# Mutating a nanobody against a LysR family regulator

The target was a LysR family transcriptional regulator from Staphylococcaceae: MENRVLRYFLAIVSEGNLTSAAKLLHITQPTLSRQIKELEEELSVTLFNRKGKYMELTREGYYLANKARDIITLVDQTTSSIKHKEVYGEVSIGMAESKSIKQIAKAMRAVREEQDQVYFDTFSGNAEQILEKIDNGVIDFGVIVEPY

The starting nanobody binder, numbered sequentially along its chain: QVQLVETGGGLVQAGGSLRLSCAASGRPLREFTMAWFRQAPGTEREFVALITVLDKTQYADSVKGRFVISRDNDKNMAYLQMNSLKSEDTAIYYCGAVTKLTRDPEEIRPLVDYWGQGTQVTVSS

Co-folded model of the target and the binder:
């Protein structure tokens, strides 16, 4: 099971149809369809059901979509870490409330004193903006105060 | 059969915040694109936000930057965090679940397979 075919599968899930996914991937729809059929044969399952002009995932399709997302994320993070290992680390921190900003700033200074190749990018916002940016991969960490 | 129940609505002053919850039963919520809609008196139900099965989000322009959709698949819950509320946000808020793969705000409303009953949000000045 190759990473490329997992990316193809995830593109179909994200775009909702083969035509749009194929355009996004810069391949033909017949090529994409064949690659997915080969994946289904390899796994001995059906991953999609057709519902009119739309597609739905099978239960095996949902399982694979969640696992494939994790696998591809790990592959991408590993690649990024290797490419940037000897130059720097960049940490993006979002902070929803200002009460802990002194502690975070102190920690950032301590890291910079020991590792001068590590840089910080900060974002201030409310808890909801921080959570959205974490979900979208824009920031690495968030500091939020949960309402009661 | 899938049932959706919204909670968390109420009265809030302008500039305030509310968190809406949508509890799902019958099927795992992770199997749906989840969406929030709202309806003010005399208007159609309008799209607010969606979150896909891959956790990608889309927002109506009127709420972008103020509202955050999320979900907790372990609790089988979807959420809408609403901040910086304005009087224009006053509406009945509905969650919807979609089995078909789509992320397009313009085509999602007719594709909603399951609707909740709605919860009232009222924003006062």
């Amino acid at each position: 099971m190759e990473n490329r075919v997992l990316r193809y599968f995830l593109a179909i899930v994200s775009e909702g149809n083969l035509t749009s996914a194929a355009k996004l991937l810069h391949i033909t729809q017949p090529t994409l369809s064949r690659q997915i059929k080969e994946l289904e044969e390899e796994l001995s399952v059906t991953l999609f059901n057709r519902k009119g002009k739309y597609m739905e995932l099978t239960r095996e399709g949902y399982y694979l979509a969640n696992k494939a997302r994790d696998i591809i994320t790990l592959v991408d993070q590993t690649t990024s870490s290797i490419k940037h290992k000897e130059v720097y680390g960049e940490v993006s921190i979002g902070m929803a409330e200002s009460k802990s900003i002194k502690q975070i700033a102190k920690a950032m200074r301590a890291v910079r004193e020991e590792q001068d190749q590590v840089y910080f990018d900060t974002f201030s916002g409310n808890a909801e903006q921080i959570l959205e940016k974490i979900d979208n991969g824009v920031i690495d960490f968030g500091v939020i105060v949960e309402p009661y | 059969q899938v049932q959706l129940v919204e909670t968390g609505g109420g009265l809030v002053q302008a500039g305030g915040s509310l968190r809406l919850s949508c509890a799902a039963s019958g099927r795992p919520l992770r199997e749906f694109t989840m969406a929030w809609f709202r309806q003010a008196p005399g208007t159609e139900r309008e799209f607010v936000a969606l979150i896909t099965v891959l956790d990608k989000t889309q927002y109506a322009d009127s709420v972008k930057g103020r509202f955050v959709i999320s979900r907790d698949n372990d609790k089988n819950m979807a959420y809408l965090q609403m901040n910086s509320l304005k009087s224009e946000d006053t509406a009945i808020y509905y969650c919807g679940a979609v089995t078909k793969l789509t992320r397009d705000p313009e085509e999602i409303r007719p594709l909603v397979d399951y609707w909740g009953q709605g919860t009232q949000v009222t924003v006062s000045s």

All structures and binding effects described here came from computation rather than measurement.

## Variant 1: Asp55 to Thr, Tyr59 to Arg

Carrying these mutations, the binder was predicted to attach about as firmly as the starting design, which remained the current lead. In CDR2, Thr55 only grazed target Arg69, where Asp55 had formed a salt bridge, suggesting that this charge pair was dispensable. Binder position 59 made no steady contact either way.

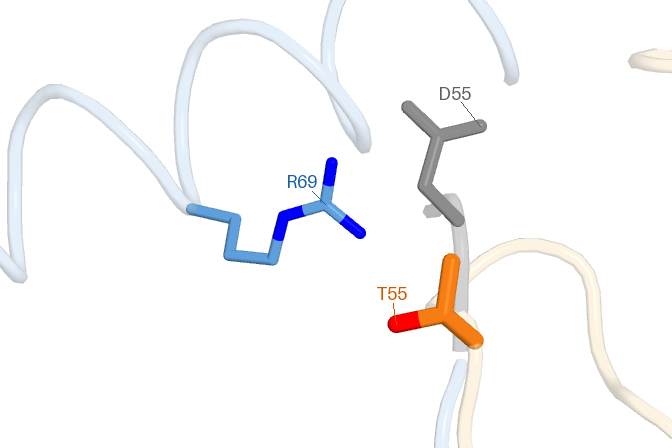
Asp55 to Thr beside target Arg69, with the old side chain gray, the new one orange and the target blue. The close-ups each come from a single predicted structure, whose polar contacts are dashed; only those that persist from model to model count as bonds in the text.

## Variant 2: Arg27 to Met, Glu31 to Ile, Arg103 to Leu

The binder bearing these mutations was predicted to engage far less tightly than the current lead. It could not be placed reliably. Arg27 had lacked steady contacts, but Glu31 had formed a salt bridge with target Arg59, and Arg103 a hydrogen bond with target Ser14. Hydrophobic side chains could supply neither interaction.

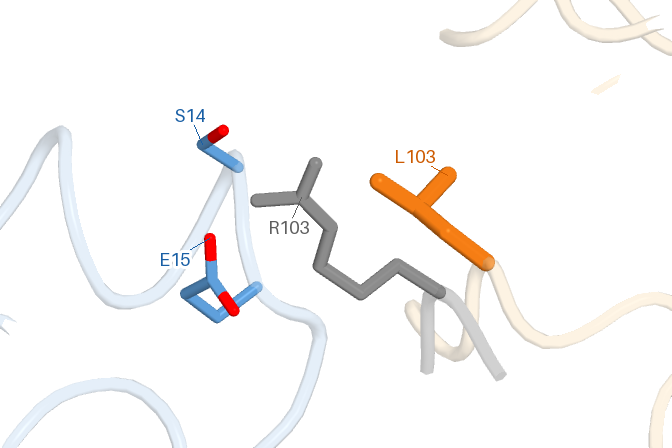
Arg103 to Leu near target Ser14 and Glu15.

## Variant 3: Leu54 to Gly, Thr57 to Ser, Arg103 to Tyr

The prediction for this trio was a setback. Leu54 had nestled against target Leu10, Val13, Ser14 and Ala65, and glycine gave up that packing, a plausible cause. Tyr103 hydrogen-bonded to the backbone of target Val13, but binder Leu101 lost contact with that residue and Asp55 lost its salt bridge. Binder position 57 stayed unengaged.

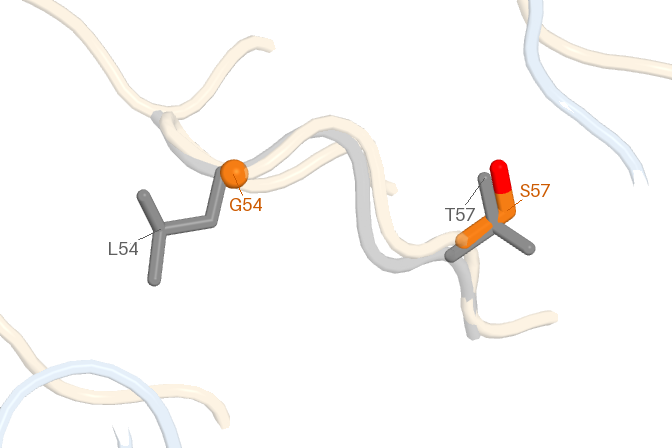
Leu54 to Gly and Thr57 to Ser, with the old binder overlaid on the new pose.

## Variant 4: Tyr59 to His, Leu101 to His, Glu107 to His

Carrying these histidines, the binder was expected to attach far less firmly, and no dependable pose emerged. Leu101 in CDR3 had lain against a largely nonpolar target patch including Val13, Phe48, Met55 and Leu57, which probably suited a polar ring poorly. The other two positions had made little contact, though their effects were not separated.

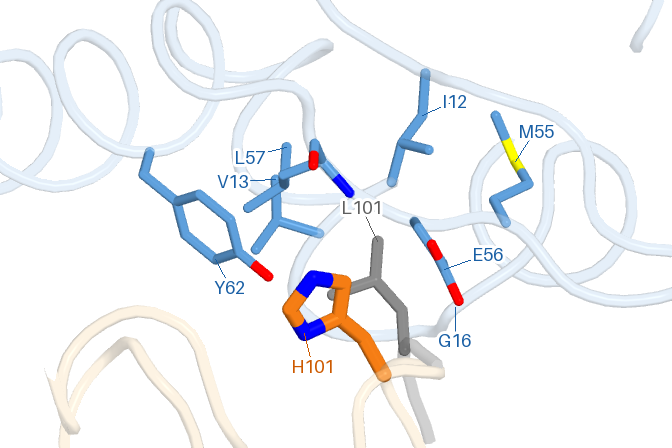
Leu101 to His, overlaid on the earlier pose near target Val13, Met55 and Leu57.

## Variant 5: Arg27 to Ile, Asp55 to Gln, Lys100 to Tyr

The binder bearing this set was modelled as engaging far less tightly than the current lead, with no trustworthy placement. Lys100 had rested against target Tyr54 and Glu56, where a rigid ring may have fitted worse than a flexible chain. Gln55 also removed the charge facing target Arg69.

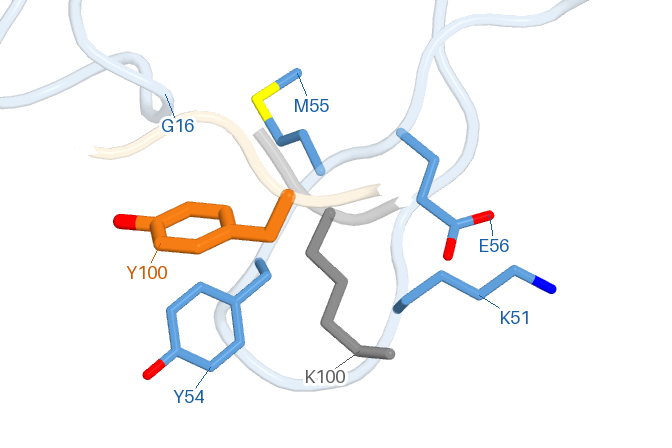
Lys100 to Tyr, overlaid on the earlier pose near target Lys51, Tyr54 and Glu56.

## Variant 6: Leu54 to Ile, Leu111 to Met

The computed result for this pair was a setback. Ile54 kept its packing against target Val13 and Ala65 but not Leu10 or Ser14, while Met111 still met target Tyr54. Elsewhere, binder Glu31 lost its salt bridge and Lys100 left target Glu56, although Asp74 gained a hydrogen bond to target Asn126. These scattered changes singled out no cause.

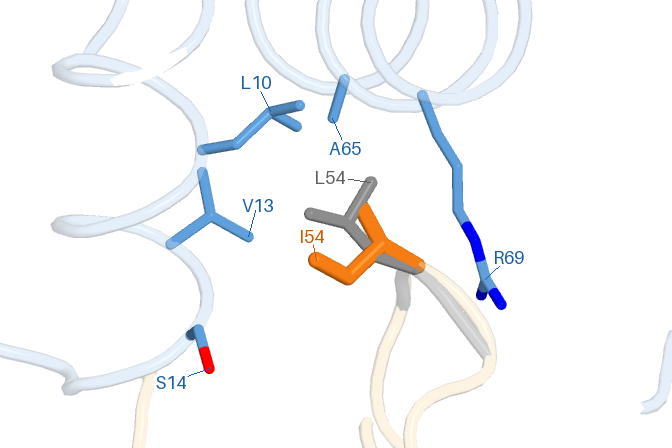
Leu54 to Ile near target Leu10, Val13 and Ala65, with the old binder overlaid.

## Variant 7: Glu31 to Tyr, Lys100 to Leu, Leu111 to Ala

With these mutations, the binder was predicted to attach much less firmly. The pose moved, and Tyr31 still leaned on target Tyr62 but lacked the glutamate's salt bridge and backbone hydrogen bond. Leu100 retained the lysine's packing and added target Lys51. Ala111 lost target Tyr54, probably because a methyl group was too short to reach it.

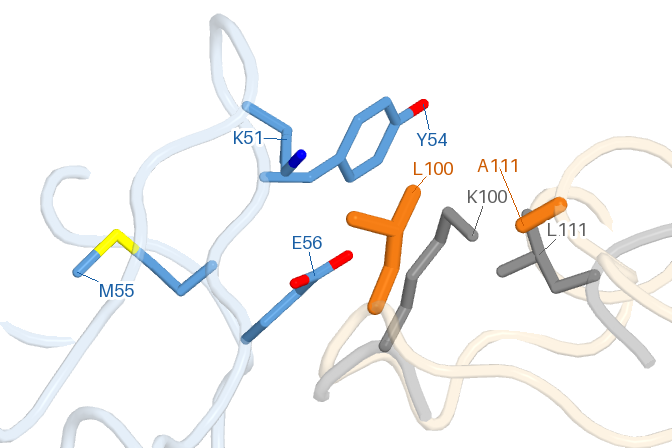
Lys100 to Leu and Leu111 to Ala near target Lys51, Tyr54 and Glu56.

## Variant 8: Arg30 to Thr, Glu31 to Arg

The binder bearing this CDR1 pair was expected to engage far less tightly than the current lead. Its position on the target was uncertain. Arg30 had only brushed target Tyr62, whereas Glu31 had paired with target Arg59, so repulsion between two arginines was a plausible explanation.

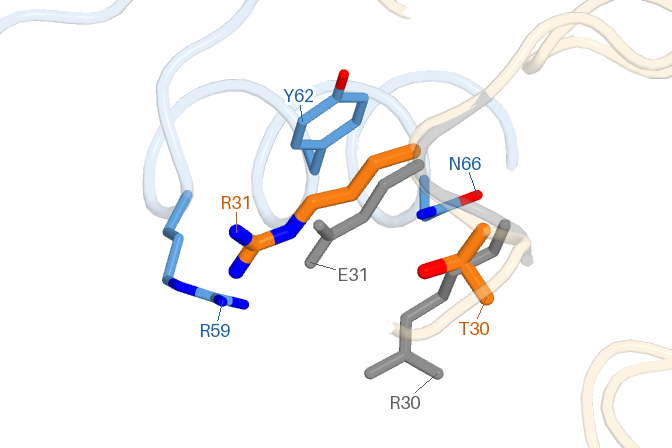
Arg30 to Thr and Glu31 to Arg, overlaid on the earlier pose near target Arg59 and Tyr62.

## Variant 9: Arg103 to Trp, Leu111 to Phe

These aromatic mutations amounted to a large predicted setback. Trp103 lost the hydrogen bond to target Ser14 and found no other steady partner, while Phe111 stayed against target Tyr54. Binder Leu54 also left target Ser14, and Lys100 left target Glu56, suggesting that the added bulk disturbed neighbouring packing.

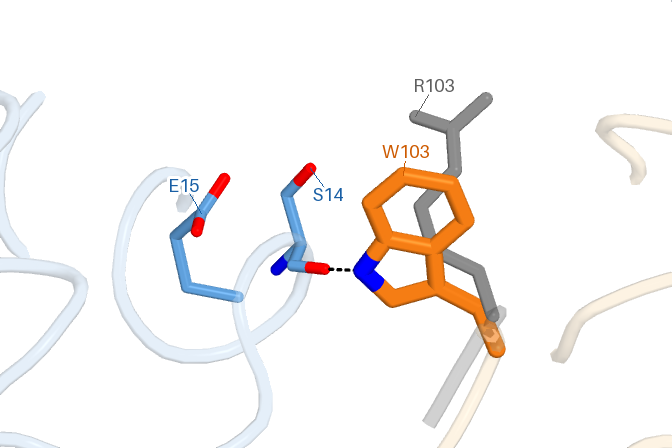
Arg103 to Trp near target Ser14 and Glu15, with the old binder overlaid.

## Variant 10: Val53 to Arg, Leu54 to Val, Leu111 to Gly

Carrying this combination, the binder was predicted to attach far less firmly, and no reliable complex formed in the model. Val53 had lightly touched several target residues, including Arg69, so arginine may have brought crowding and repulsion. Gly111 removed the side chain facing target Tyr54. The effect of shortening binder Leu54 could not be separated.

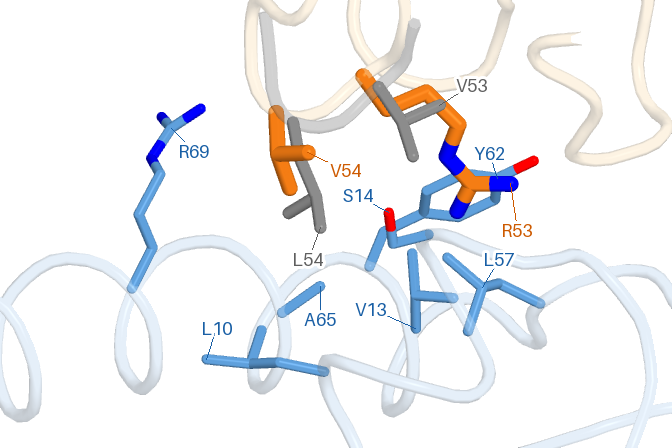
Val53 to Arg and Leu54 to Val, overlaid on the earlier pose near target Val13, Tyr62 and Arg69.

## Variant 11: Arg30 to Tyr, Leu111 to Tyr

The binder bearing these tyrosines was computed to engage less tightly than the current lead. Tyr30 merely skimmed target Tyr62 and Asn66, and Tyr111 preserved the contact with target Tyr54. The rings apparently added little, while the pose shifted and binder Lys100 lost its packing against target Glu56.

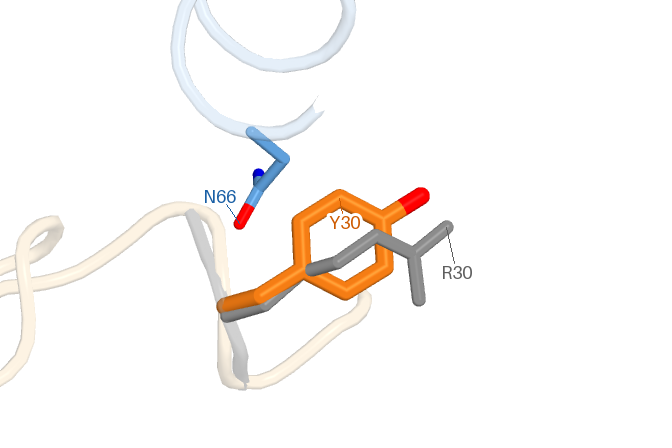
Arg30 to Tyr near target Asn66, with the old binder overlaid.

## Variant 12: Glu31 to Asp, Arg103 to Tyr

The prediction for this pair was a roughly neutral change, and it was not carried forward. In a shifted pose, Asp31 kept its contacts with target Tyr62 but lost the salt bridge, which therefore seemed inessential. Tyr103 hydrogen-bonded to the backbone of target Val13. Binder Leu101 lost that valine while Thr102 gained target Tyr54, possibly an even trade.

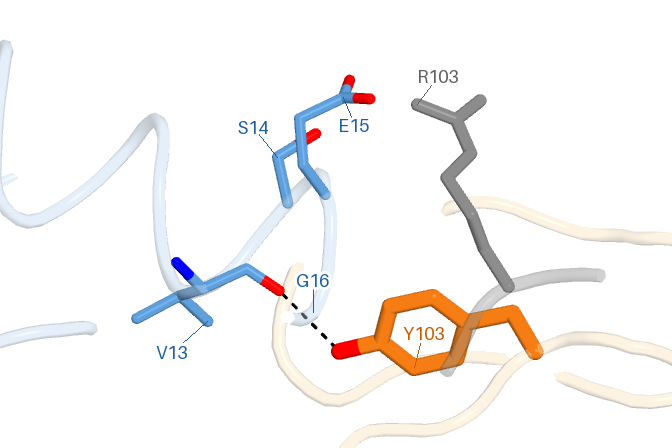
Arg103 to Tyr near target Val13 and Ser14.

## Variant 13: Tyr59 to Lys, Leu101 to Ile, Glu107 to Asp

Carrying these mutations, the binder was predicted to attach more firmly, and it became the current lead. Ile101 touched fewer target residues, keeping Gly16, Phe48 and Met55, including the backbone hydrogen bond to Met55. As the pose shifted, however, binder Thr102 gained backbone hydrogen bonds with target Gly16 and Leu18 and settled against target Tyr54.

Isoleucine branches closer to the backbone than leucine and may have reseated the loop. Lys59 and Asp107 made no steady contacts, but could have contributed indirectly.

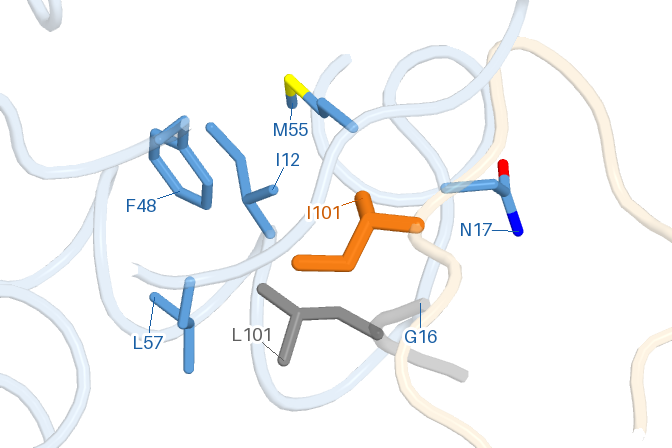
Leu101 to Ile near target Gly16, Phe48 and Met55, with the old binder overlaid.

## Variant 14: Leu54 to Val, Tyr114 to Asp

The binder bearing this pair was predicted to engage more tightly than the current lead, and replaced it. Val54 lay against target Val13, Ser14 and Ala65, giving up packing with Leu10 and Arg69 but keeping the backbone hydrogen bond to Arg69. Binder Lys56 reached target Ser14, and Glu31 gained a backbone hydrogen bond to target Tyr62 as Arg30 lost its packing there.

The smaller valine may have suited this pose, although it was not tested alone. Binder position 114 stayed unengaged, and neighbouring Asp113 came near the like-charged target Glu56.

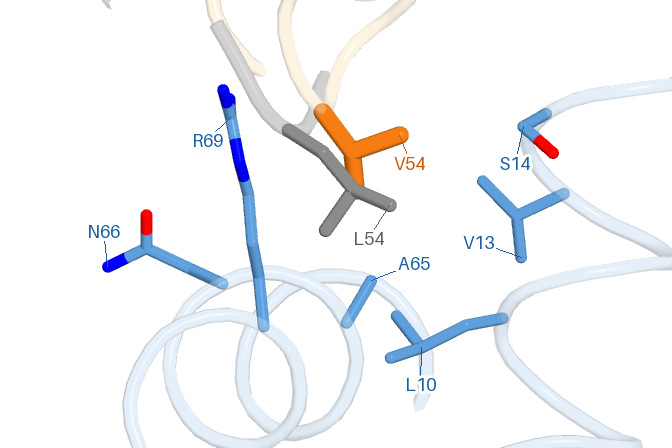
Leu54 to Val near target Val13, Ser14, Ala65 and Arg69.

## Variant 15: Arg30 to Ile, Asp55 to Ala

The computed result for these mutations was a large setback, with no dependable pose. Ala55 could not form the salt bridge to target Arg69, and Arg30 had only grazed target Tyr62. Since variant 1 had tolerated losing that bridge, the contacts did not fully explain the drop.

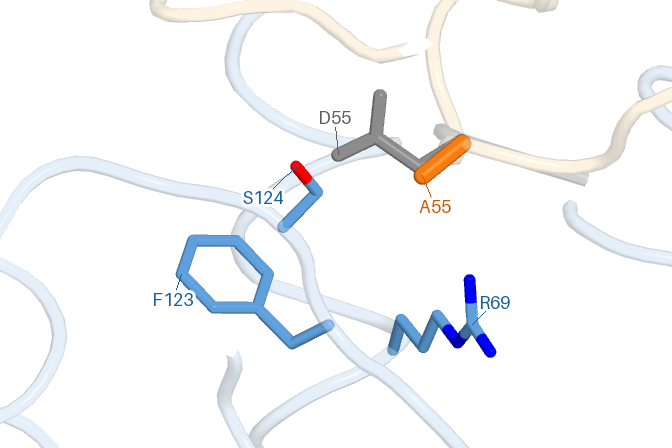
Asp55 to Ala near target Arg69, Phe123 and Ser124.

## Variant 16: Ile101 to Leu, Pro105 to Val, Asp113 to Lys

With this trio, the binder was expected to attach far less firmly and could not be positioned reliably. Pro105 had rested on target Asn17 and Thr19, so losing its rigid ring while restoring Leu101 may have undone the CDR3 fit. Any benefit from reversing the charge near target Glu56 was not enough.

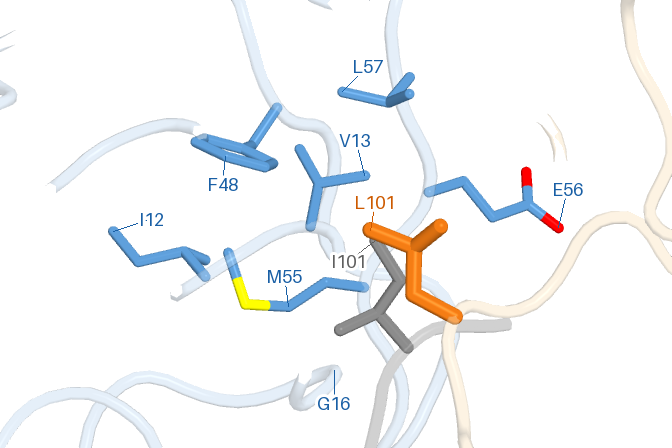
Ile101 to Leu near target Val13, Phe48 and Met55.

## Variant 17: Thr52 to Ser, Asp104 to Phe, Glu106 to Asp

The binder bearing this set was predicted to engage far less tightly than the current lead, with its placement unresolved. Asp104 had hydrogen-bonded to target Thr19, which a phenyl ring could not do. That seemed the likeliest cause, as the other mutations were conservative and affected only glancing contacts.

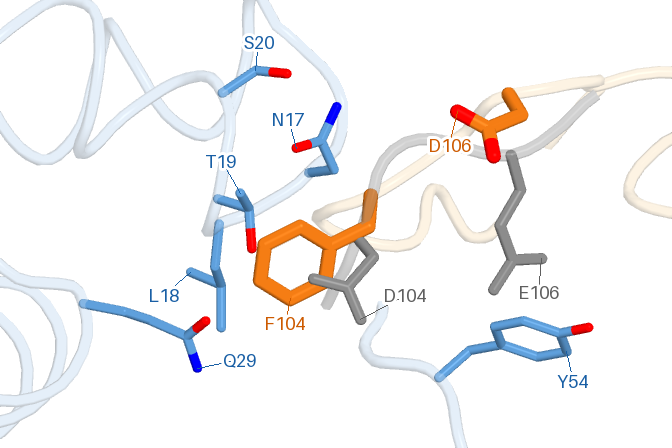
Asp104 to Phe and Glu106 to Asp, overlaid on the earlier pose near target Thr19 and Tyr54.

## Variant 18: Thr102 to Asn, Leu111 to Val, Asp113 to Val

This combination amounted to a large predicted setback and gave no convincing pose. Thr102 and Leu111 had both touched target Tyr54, and a more polar asparagine and shorter valine may have weakened that packing or disturbed the nearby backbone bonds. Removing the negative charge near target Glu56 did not compensate.

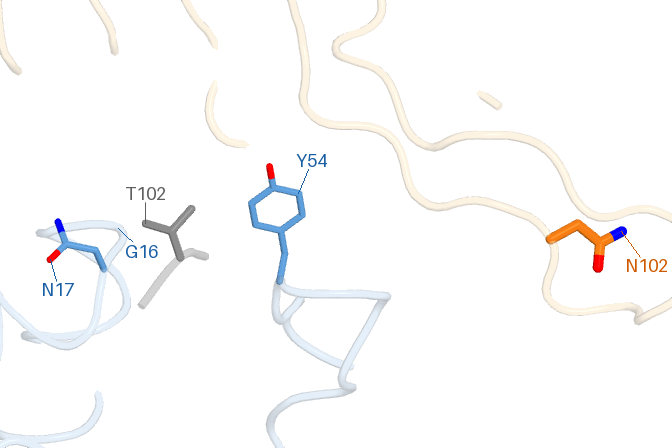
Thr102 to Asn, overlaid on the earlier pose near target Gly16, Asn17 and Tyr54.

## The final design and what the target favored

Variant 14 was the best design overall, with a moderately confident predicted interface. It carried Leu54 to Val, Tyr59 to Lys, Leu101 to Ile, Glu107 to Asp and Tyr114 to Asp.

Its sequence was: QVQLVETGGGLVQAGGSLRLSCAASGRPLREFTMAWFRQAPGTEREFVALITVVDKTQKADSVKGRFVISRDNDKNMAYLQMNSLKSEDTAIYYCGAVTKITRDPEDIRPLVDDWGQGTQVTVSS

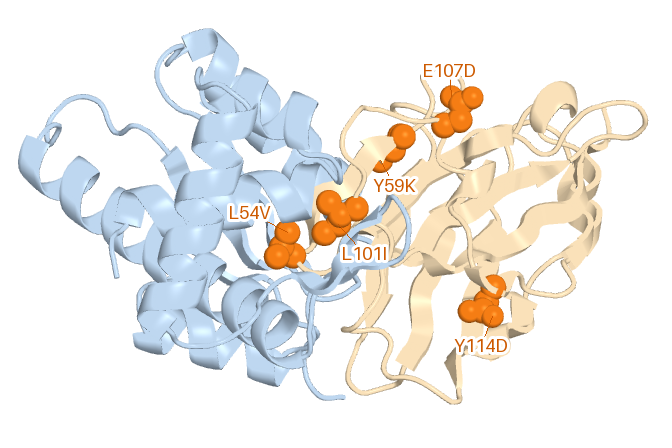
The final complex, with the target pale blue, the binder pale orange and the mutated side chains as orange spheres.

The predictions favored a CDR3 that combined aliphatic packing with backbone hydrogen bonds. Ile101 sat against target Gly16, Phe48 and Met55, while the backbones of binder Thr102 and Arg103 paired with target Gly16, Leu18 and Thr19. Polar Asp104 and rigid Pro105 met target Thr19, Thr99 hydrogen-bonded to target Glu56, and the long chains of Lys100 and Leu111 lay against target Tyr54.

Elsewhere, they favored a compact hydrophobic Val54 against target Val13 and Ala65, at least alongside the reseated CDR3. Acidic residues were the safest choices at binder positions 31 and 55, beside target Tyr62 and Arg69, although their salt bridges were not always needed.

They disfavored variants that stripped the side chain from binder position 54, put histidine at 101 or arginine at 31 or 53, or replaced Thr102, Asp104, Pro105 or Leu111. Because every variant combined mutations, each of these preferences remained an inference.